Mutating a minibinder against FabZ

The target is the 3-hydroxyacyl-[acyl-carrier-protein] dehydratase FabZ from Chloroflexus aggregans.

Target sequence: MLSIQEIMALIPHRYPFLLVDRIVELEPGVRAVGEKLVSANEPYFQGHFPGNPIMPGVLILEALAQTGAVAALSLPEHAGKLVLFAGIDGARFKRVVRPGDTLRLEVQLERMRRGIGKGQARATVADQLACEAELLFAVTDPTK

Starting minibinder: SYEEAALSYMLINAKKKGYTEEEVKEELKKFYSHYKNPEVSVSFDEEGDAVFSVRFPEKLLNQ

Modelled complex:
């Protein structure tokens, strides 16, 4: 649905903090499904952990947030805006994610009010839950 | 550094690994310390995994 170039046109994240490789399903303002191919040569594996590479779970949350940002910013009325992280509810991690895994990153947006919204986020590997959370965010104008 | 990298691993089966809610909360506060005044709460689910919530009442994401 969206290539990496199209994602880069919507969100400002870049290497090494851009954590969504493509969007495979998109309903603007409502829902997005992203994919991340977890690779052994990613910079966070340098220290996490020597001899036992594990994707940091908080980066899984970040990947979910970026997927949600694509869903929110794909609405024409939000073009050129930013998504700011305001909070996380009920975050839990069920599985370790390792090189060779493909993360499926699903975010369902609830109705936004005055630029404030929530997203229900789930990350899976081979249809098994790795991480879930509710993400609280704001869509705002860049002031610079 | 190692402690920050271990946080996500800590959250899986945290109760069975012997972590208390307060220990998990303190590690999350350290992880989110670049935000002003993070408000963190922690509980354990039925499987012993840590479940957390955090709010950033004075948050500036790009700062």
């Amino acid at each position: 649905m969206l290539s990496i170039q199209e994602i880069m046109a919507l969100i400002p994240h870049r290497y090494p903090f851009l954590l969504v490789d493509r969007i495979v399903e998109l309903e603007p303002g409502v829902r997005a499904v992203g994919e991340k191919l977890v690779s052994a040569n990613e910079p966070y594996f340098q220290g996490h952990f020597p001899g036992n590479p594990i994707m940091p779970g908080v980066l899984i949350l970040e990947a979910l947030a970026q997927t949600g940002a694509v869903a929110a910013l794909s609405l024409p009325e939000h073009a050129g805006k930013l998504v700011l992280f305001a909070g996380i509810d009920g975050a839990r991690f069920k599985r370790v994610v390792r090189p060779g895994d493909t993360l499926r990153l699903e975010v369902q947006l609830e109705r936004m009010r005055r630029g404030i919204g929530k997203g229900q986020a789930r990350a899976t590997v081979a249809d098994q839950l790795a991480c879930e959370a509710e993400l609280l965010f704001a869509v705002t104008d860049p002031t610079k | 550094s190692y402690e920050e990298a271990a946080l996500s691993y800590m959250l899986i089966n945290a109760k069975k690994k012997g972590y208390t809610e307060e220990e998990v909360k303190e590690e999350l506060k350290k992880f989110y310390s670049h935000y002003k005044n993070p408000e963190v709460s922690v509980s354990f689910d039925e499987e012993g995994d840590a479940v957390f919530s955090v709010r950033f009442p004075e948050k500036l994401l790009n700062q």

All structures and binding effects described here are model predictions, and experiments might show something different.

The first mutant combines Lys59Gln and Leu61Ala in the binder's third helix. Lys59 only grazes target Leu84, and Leu61 makes no lasting contact. Predicted affinity increases, making this the baseline. Gln59 hydrogen bonds to the backbone of target Phe85, a plausible source of the gain, though the mutations are not tested separately.

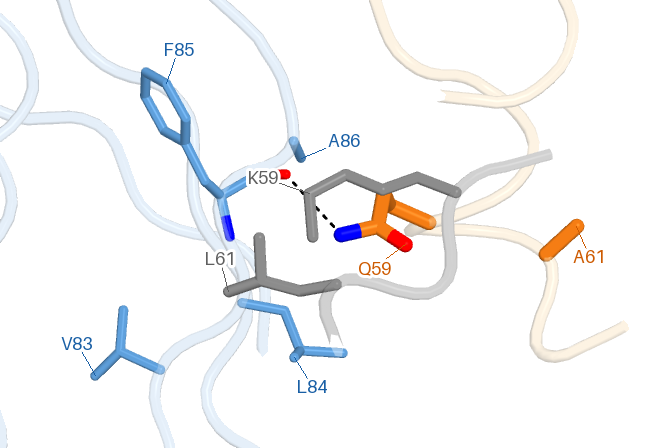
Lys59Gln and Leu61Ala with target Leu84, Phe85 and Ala86, showing old side chains in gray, new ones in orange and target residues in blue. The close-ups each come from a single predicted structure, whose polar contacts are dashed; the text goes by what most predictions agree on, which may be fewer bonds.

Next come Glu47Val and Ser53Pro. Loop residue Glu47 forms a salt bridge with target Lys94, while Ser53, in the second strand, touches target Asp89 and hydrogen bonds to the Gly90 backbone. The model finds this mutant far less likely to bind and cannot place it reliably. Proline lacks an amide hydrogen and probably distorts a strand that pairs with FabZ.

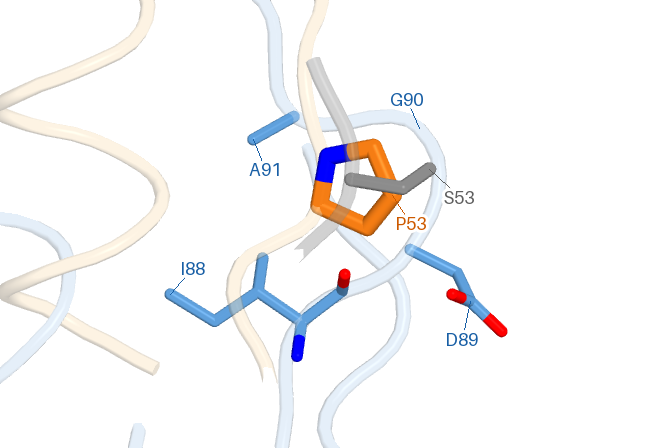
Ser53Pro, overlaid on the earlier pose, beside target Ile88 to Ala91.

Glu4Thr and Phe31His alter a loop residue and a second-helix residue, both resting against target Val58. The pair is predicted to be neutral and is not kept. His31 retains the contact, while Thr4 just brushes target His48, suggesting that another ring can serve at position 31.

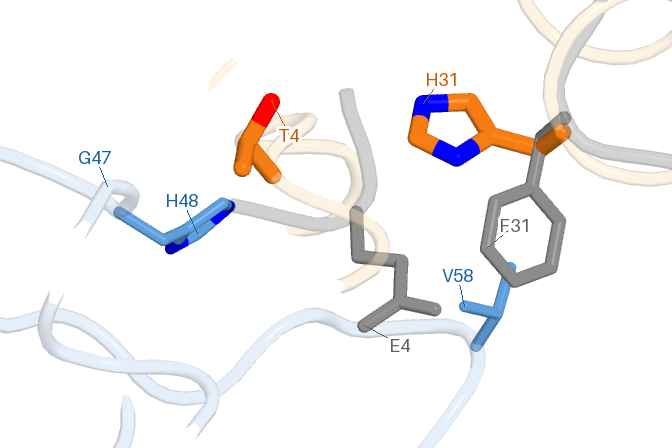
Glu4Thr and Phe31His near target His48 and Val58, with the old binder overlaid on the new pose.

Tyr35Trp enlarges a loop residue that skims target Phe85, and Val51Gln replaces a strand residue lying against target Gly90 and Arg92. This is expected to be a weaker binder, and no dependable complex emerges. Losing a strand-favoring valine or accommodating the larger indole could be responsible.

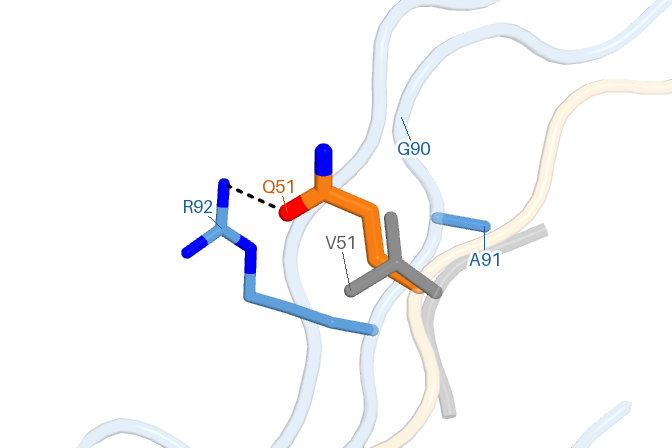
Val51Gln beside target Gly90, Ala91 and Arg92.

Tyr32Val and Phe56Tyr change two aromatics. Tyr32 lightly touches target Val58, Leu61 and Ile88; Phe56 covers target Phe85 to Gly87 and pairs its backbone with Ala86. Predicted affinity decreases. Val32 makes no lasting contact, Tyr56 keeps only the backbone bond, and binder Glu4 and Phe31 leave target Val58. Reduced nonpolar contact may outweigh the gains elsewhere.

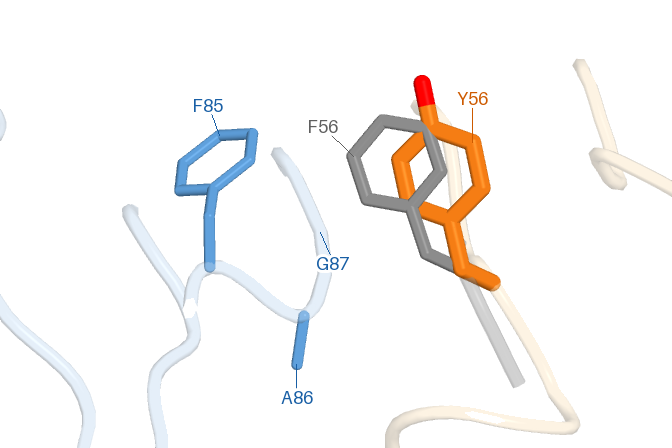
Phe56Tyr beside target Phe85, Ala86 and Gly87.

The next mutant carries Tyr9Pro, Val54Ile and Glu58Ala. Tyr9, in the first helix, touches target Ile54; Val54 meets target Ile88 through both packing and backbone pairing; Glu58 has no steady partner. Predicted affinity is essentially unchanged, so the baseline stays. Pro9 still reaches target Ile54 and the backbone pairing survives, which may explain the tolerance.

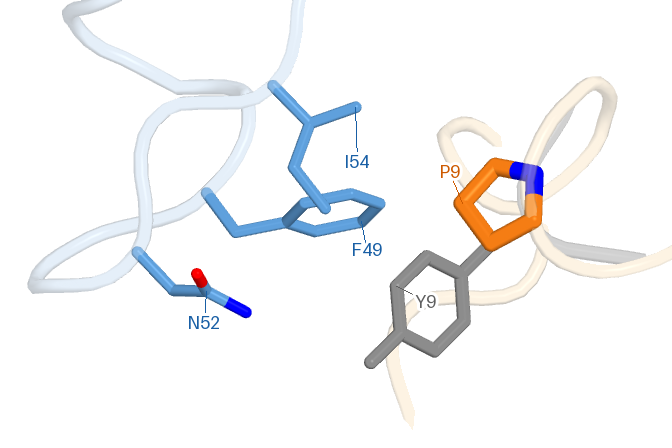
Tyr9Pro near target Phe49, Asn52 and Ile54.

Ala6Glu lengthens a loop residue just within reach of target His48 and Phe49. With it, Arg55Phe replaces a strand residue that forms a salt bridge with target Asp89 and touches Leu136. The pair is expected to enhance affinity and is carried forward. Glu6 lies against target His48, Phe49 and Pro56 and hydrogen bonds to the Gly57 backbone, while Phe55 contacts both of arginine's former partners. A better-anchored loop may more than repay the lost salt bridge, although either mutation could contribute.

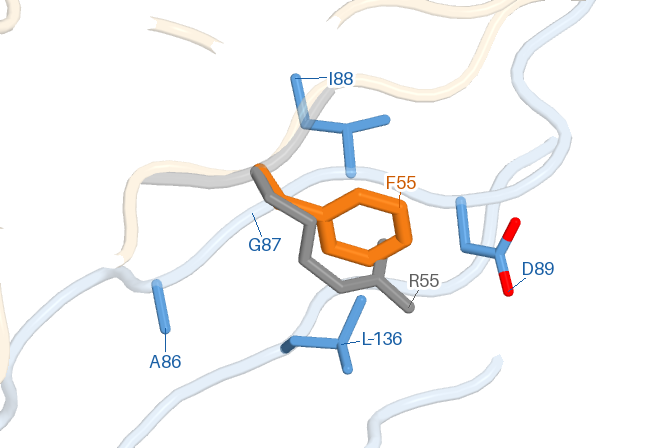
Arg55Phe with target Ala86 to Asp89 and Leu136.

Glu6Asp shortens that loop residue, Glu47Met removes a salt bridge to target Lys94, and Phe56Asp takes away the ring covering target Phe85 to Gly87. The combination is predicted to be beneficial and becomes the baseline. Asp6 keeps the bond to target Gly57 and adds one to His48, so the shorter carboxylate may fit better. Met47 hardly reaches the target and Asp56 retains only backbone pairing, suggesting that neither old side chain is essential.

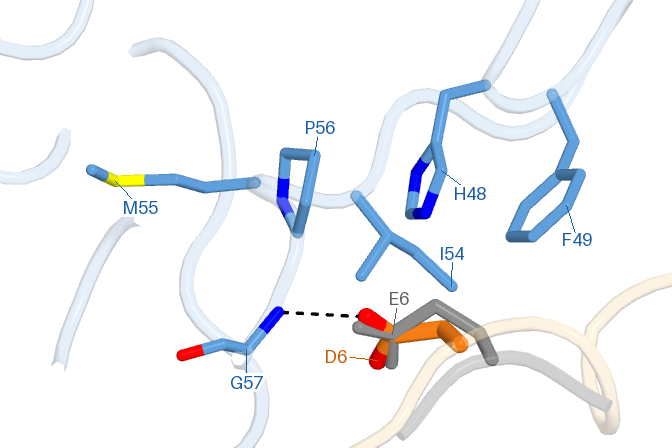
Glu6Asp among target His48, Phe49, Pro56 and Gly57.

Ser8Thr and Asp56Glu each add a carbon, to a first-helix residue touching target Phe93 and a strand residue paired with target Ala86. Predicted affinity decreases sharply. Both contacts persist, Thr8 also reaches target Val96, and binder Glu3 leaves target Ile54. These small shifts do not explain so large a loss.

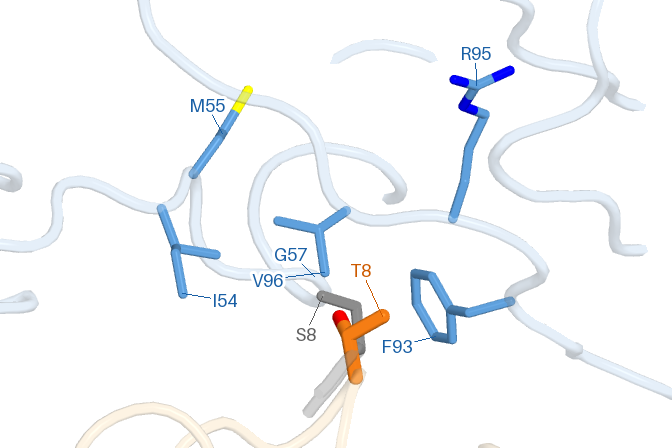
Ser8Thr near target Gly57, Phe93 and Val96.

Ala5His, Phe31Tyr and Phe52Gln follow. Ala5 touches target Phe49, Phe31 touches target Val58, and Phe52 sits against target Ile88 and Ala91 while pairing with the Gly90 and Ala91 backbone. This is expected to be a much weaker binder, with no credible placement. A polar amide probably suits the nonpolar site of Phe52 poorly, but the other mutations may share the blame.

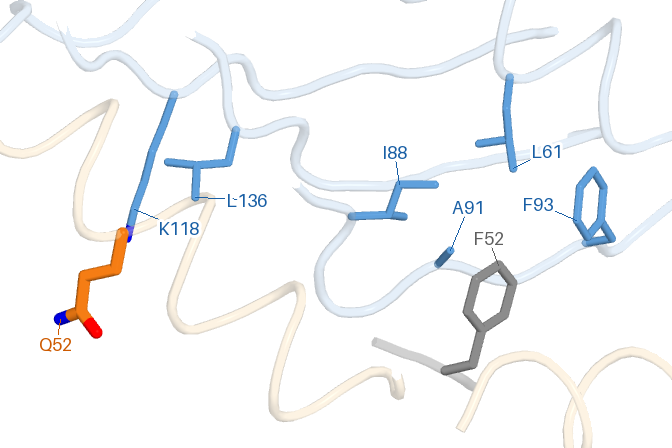
Phe52Gln, overlaid on the earlier pose, among target Leu61, Ile88, Ala91 and Phe93.

Val54Ile returns, now with Gln59Tyr. In this baseline Val54 pairs with the backbone of target Ile88, and Gln59 only skims target Phe85 and Ala86. Predicted affinity increases, and both mutations are kept. Binder Ile54 adds packing against target Ile88, Tyr59 rests on target Ala86, and binder Tyr35 now hydrogen bonds to the target backbone from Phe85 to Gly87. Since Val54Ile was earlier part of a neutral mutant, Tyr59 may matter more, though the background differs.

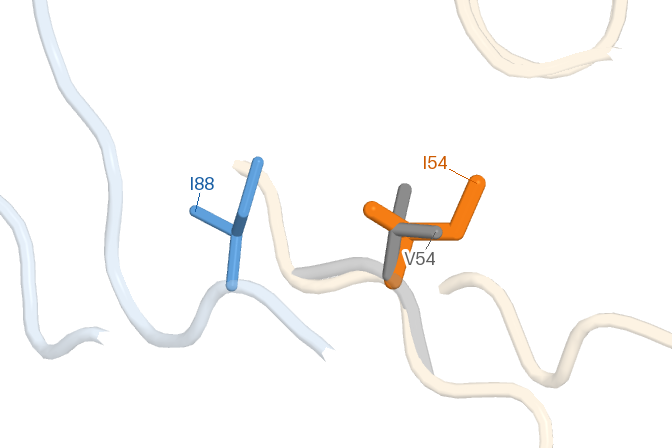
Val54Ile beside target Ile88.

Phe52Ser and Ser53Leu change strand neighbors, the first lying against target Ile88 and Ala91, the second hydrogen bonding to target Asp89 and Gly90. They are predicted to be strongly deleterious, leaving the binding mode uncertain. The likely trouble is reversed polarity, with a small hydroxyl facing a hydrophobic surface and a leucine facing a carboxylate.

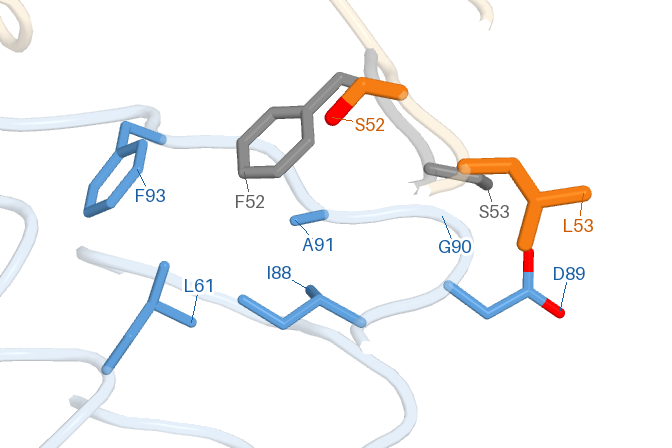
Phe52Ser and Ser53Leu, overlaid on the earlier pose, along target Ile88 to Ala91.

Another mutant combines Leu7Ile, Ser8Met and Phe31Leu. Leu7 nestles against target Gly57, Val58 and Phe93, sharing Phe93 with Ser8 and Val58 with Phe31. These mutations are expected to reduce affinity greatly. Ile7 disengages, Met8 takes over the leucine's partners, and Leu31 keeps its contact. The first helix may have shifted unfavorably to admit methionine.

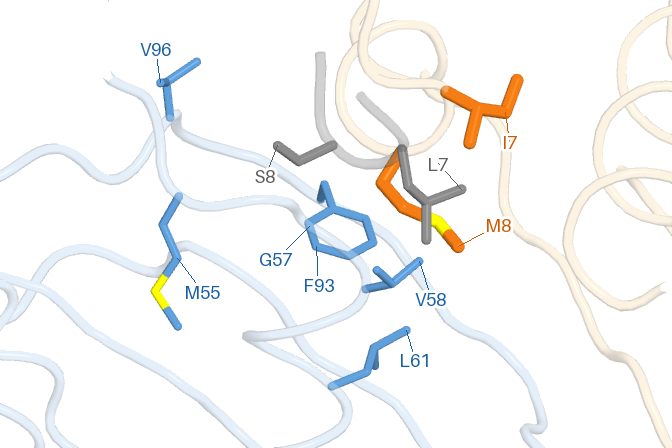
Ser8Met and Leu7Ile near target Gly57, Val58 and Phe93.

Asp45Tyr, Phe55His and Asp56Met all lie in the binder's strands. Asp45 forms salt bridges with target Arg92 and Lys94, Phe55 contacts target Ala86 and Leu136, and Asp56 grazes that same alanine. By the model, this mutant is far less likely to bind. His55 hydrogen bonds to target Asp89 and Met56 meets target Phe85 and Ala86, but binder Tyr35 loses its bonds to those last two. Tyr45 forms neither salt bridge, plausibly a major cost.

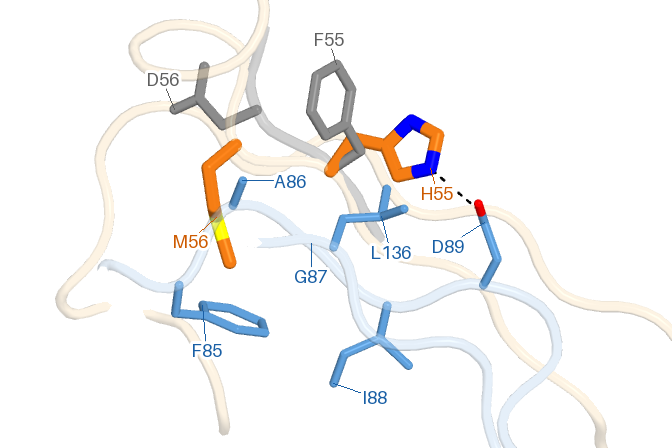
Phe55His and Asp56Met with target Phe85, Ala86, Asp89 and Leu136.

Asp56Met, at the edge of target Ala86, is then paired with Gln63Tyr, at the terminal residue touching target Leu84. Predicted affinity decreases. Tyr63 moves to target Arg114 and Gly115. Met56 again settles on target Phe85 and Ala86 as binder Tyr35 loses its bonds there, and binder Tyr32 leaves target Ile88. The repetition suggests that methionine competes with Tyr35 for this stretch.

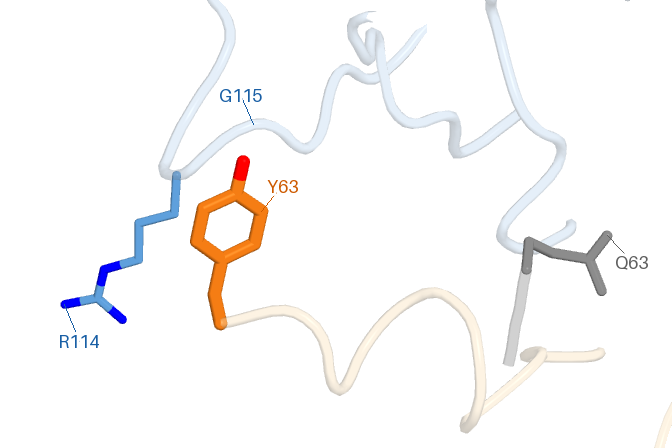
Gln63Tyr near target Arg114 and Gly115, with the old binder overlaid on the new pose.

Asp49Met replaces an acid bridged to target Lys94, and Phe52Tyr adds a hydroxyl to the ring against target Ile88 and Ala91. The result is expected to be a far weaker binder, without a trustworthy pose. Burying a hydroxyl, losing the charge pair, or both could account for it.

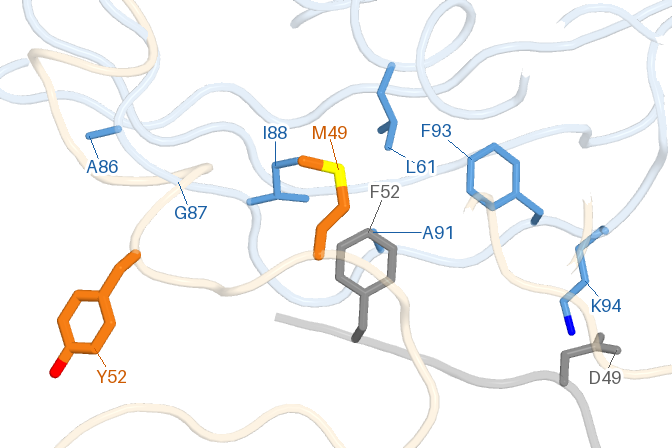
Phe52Tyr and Asp49Met, overlaid on the earlier pose, with target Ile88, Ala91, Phe93 and Lys94.

The best design is therefore the baseline established by Val54Ile and Gln59Tyr. Relative to the start it carries Ala6Asp, Glu47Met, Val54Ile, Arg55Phe, Phe56Asp, Lys59Tyr and Leu61Ala. It is expected to be a much stronger binder, and its interface is modelled with confidence.

Final sequence: SYEEADLSYMLINAKKKGYTEEEVKEELKKFYSHYKNPEVSVSFDEMGDAVFSIFDPEYLANQ

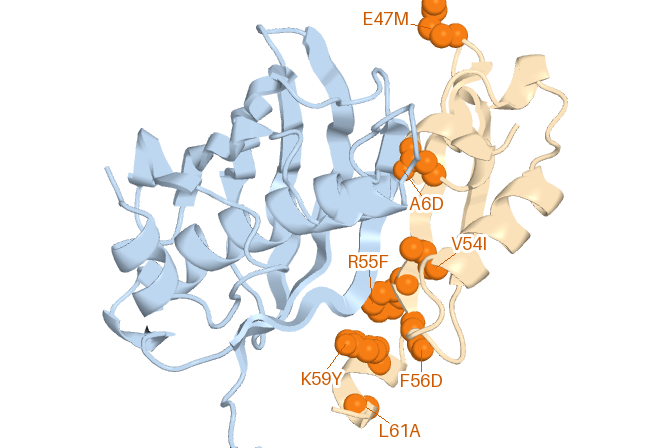
The final complex, with FabZ pale blue, the binder pale orange and side chains that differ from the start as orange spheres.

The predictions favor a binder whose second strand pairs with target Ile88 to Ala91, presenting valine at 51, phenylalanine at 52, a small hydrogen-bonding serine at 53 and a branched hydrophobe at 54. Phenylalanine fits at 55, against target Leu136. On the binder's acidic flank, Asp45 and Asp49 meet target Lys94, with Asp45 also reaching Arg92, whereas Glu47 appears dispensable.

Elsewhere the favored binder has a short carboxylate at 6 for target His48 and Gly57, Leu7 and a small Ser8 against target Phe93, and tyrosines at 35 and 59 around target Ala86. Because mutations always come in groups here, individual preferences remain inferences. With that caution, the predictions argue against polar groups at binder position 52, proline or leucine at 53, extra bulk at 8, methionine at 56 and removing the acids at 45 or 49.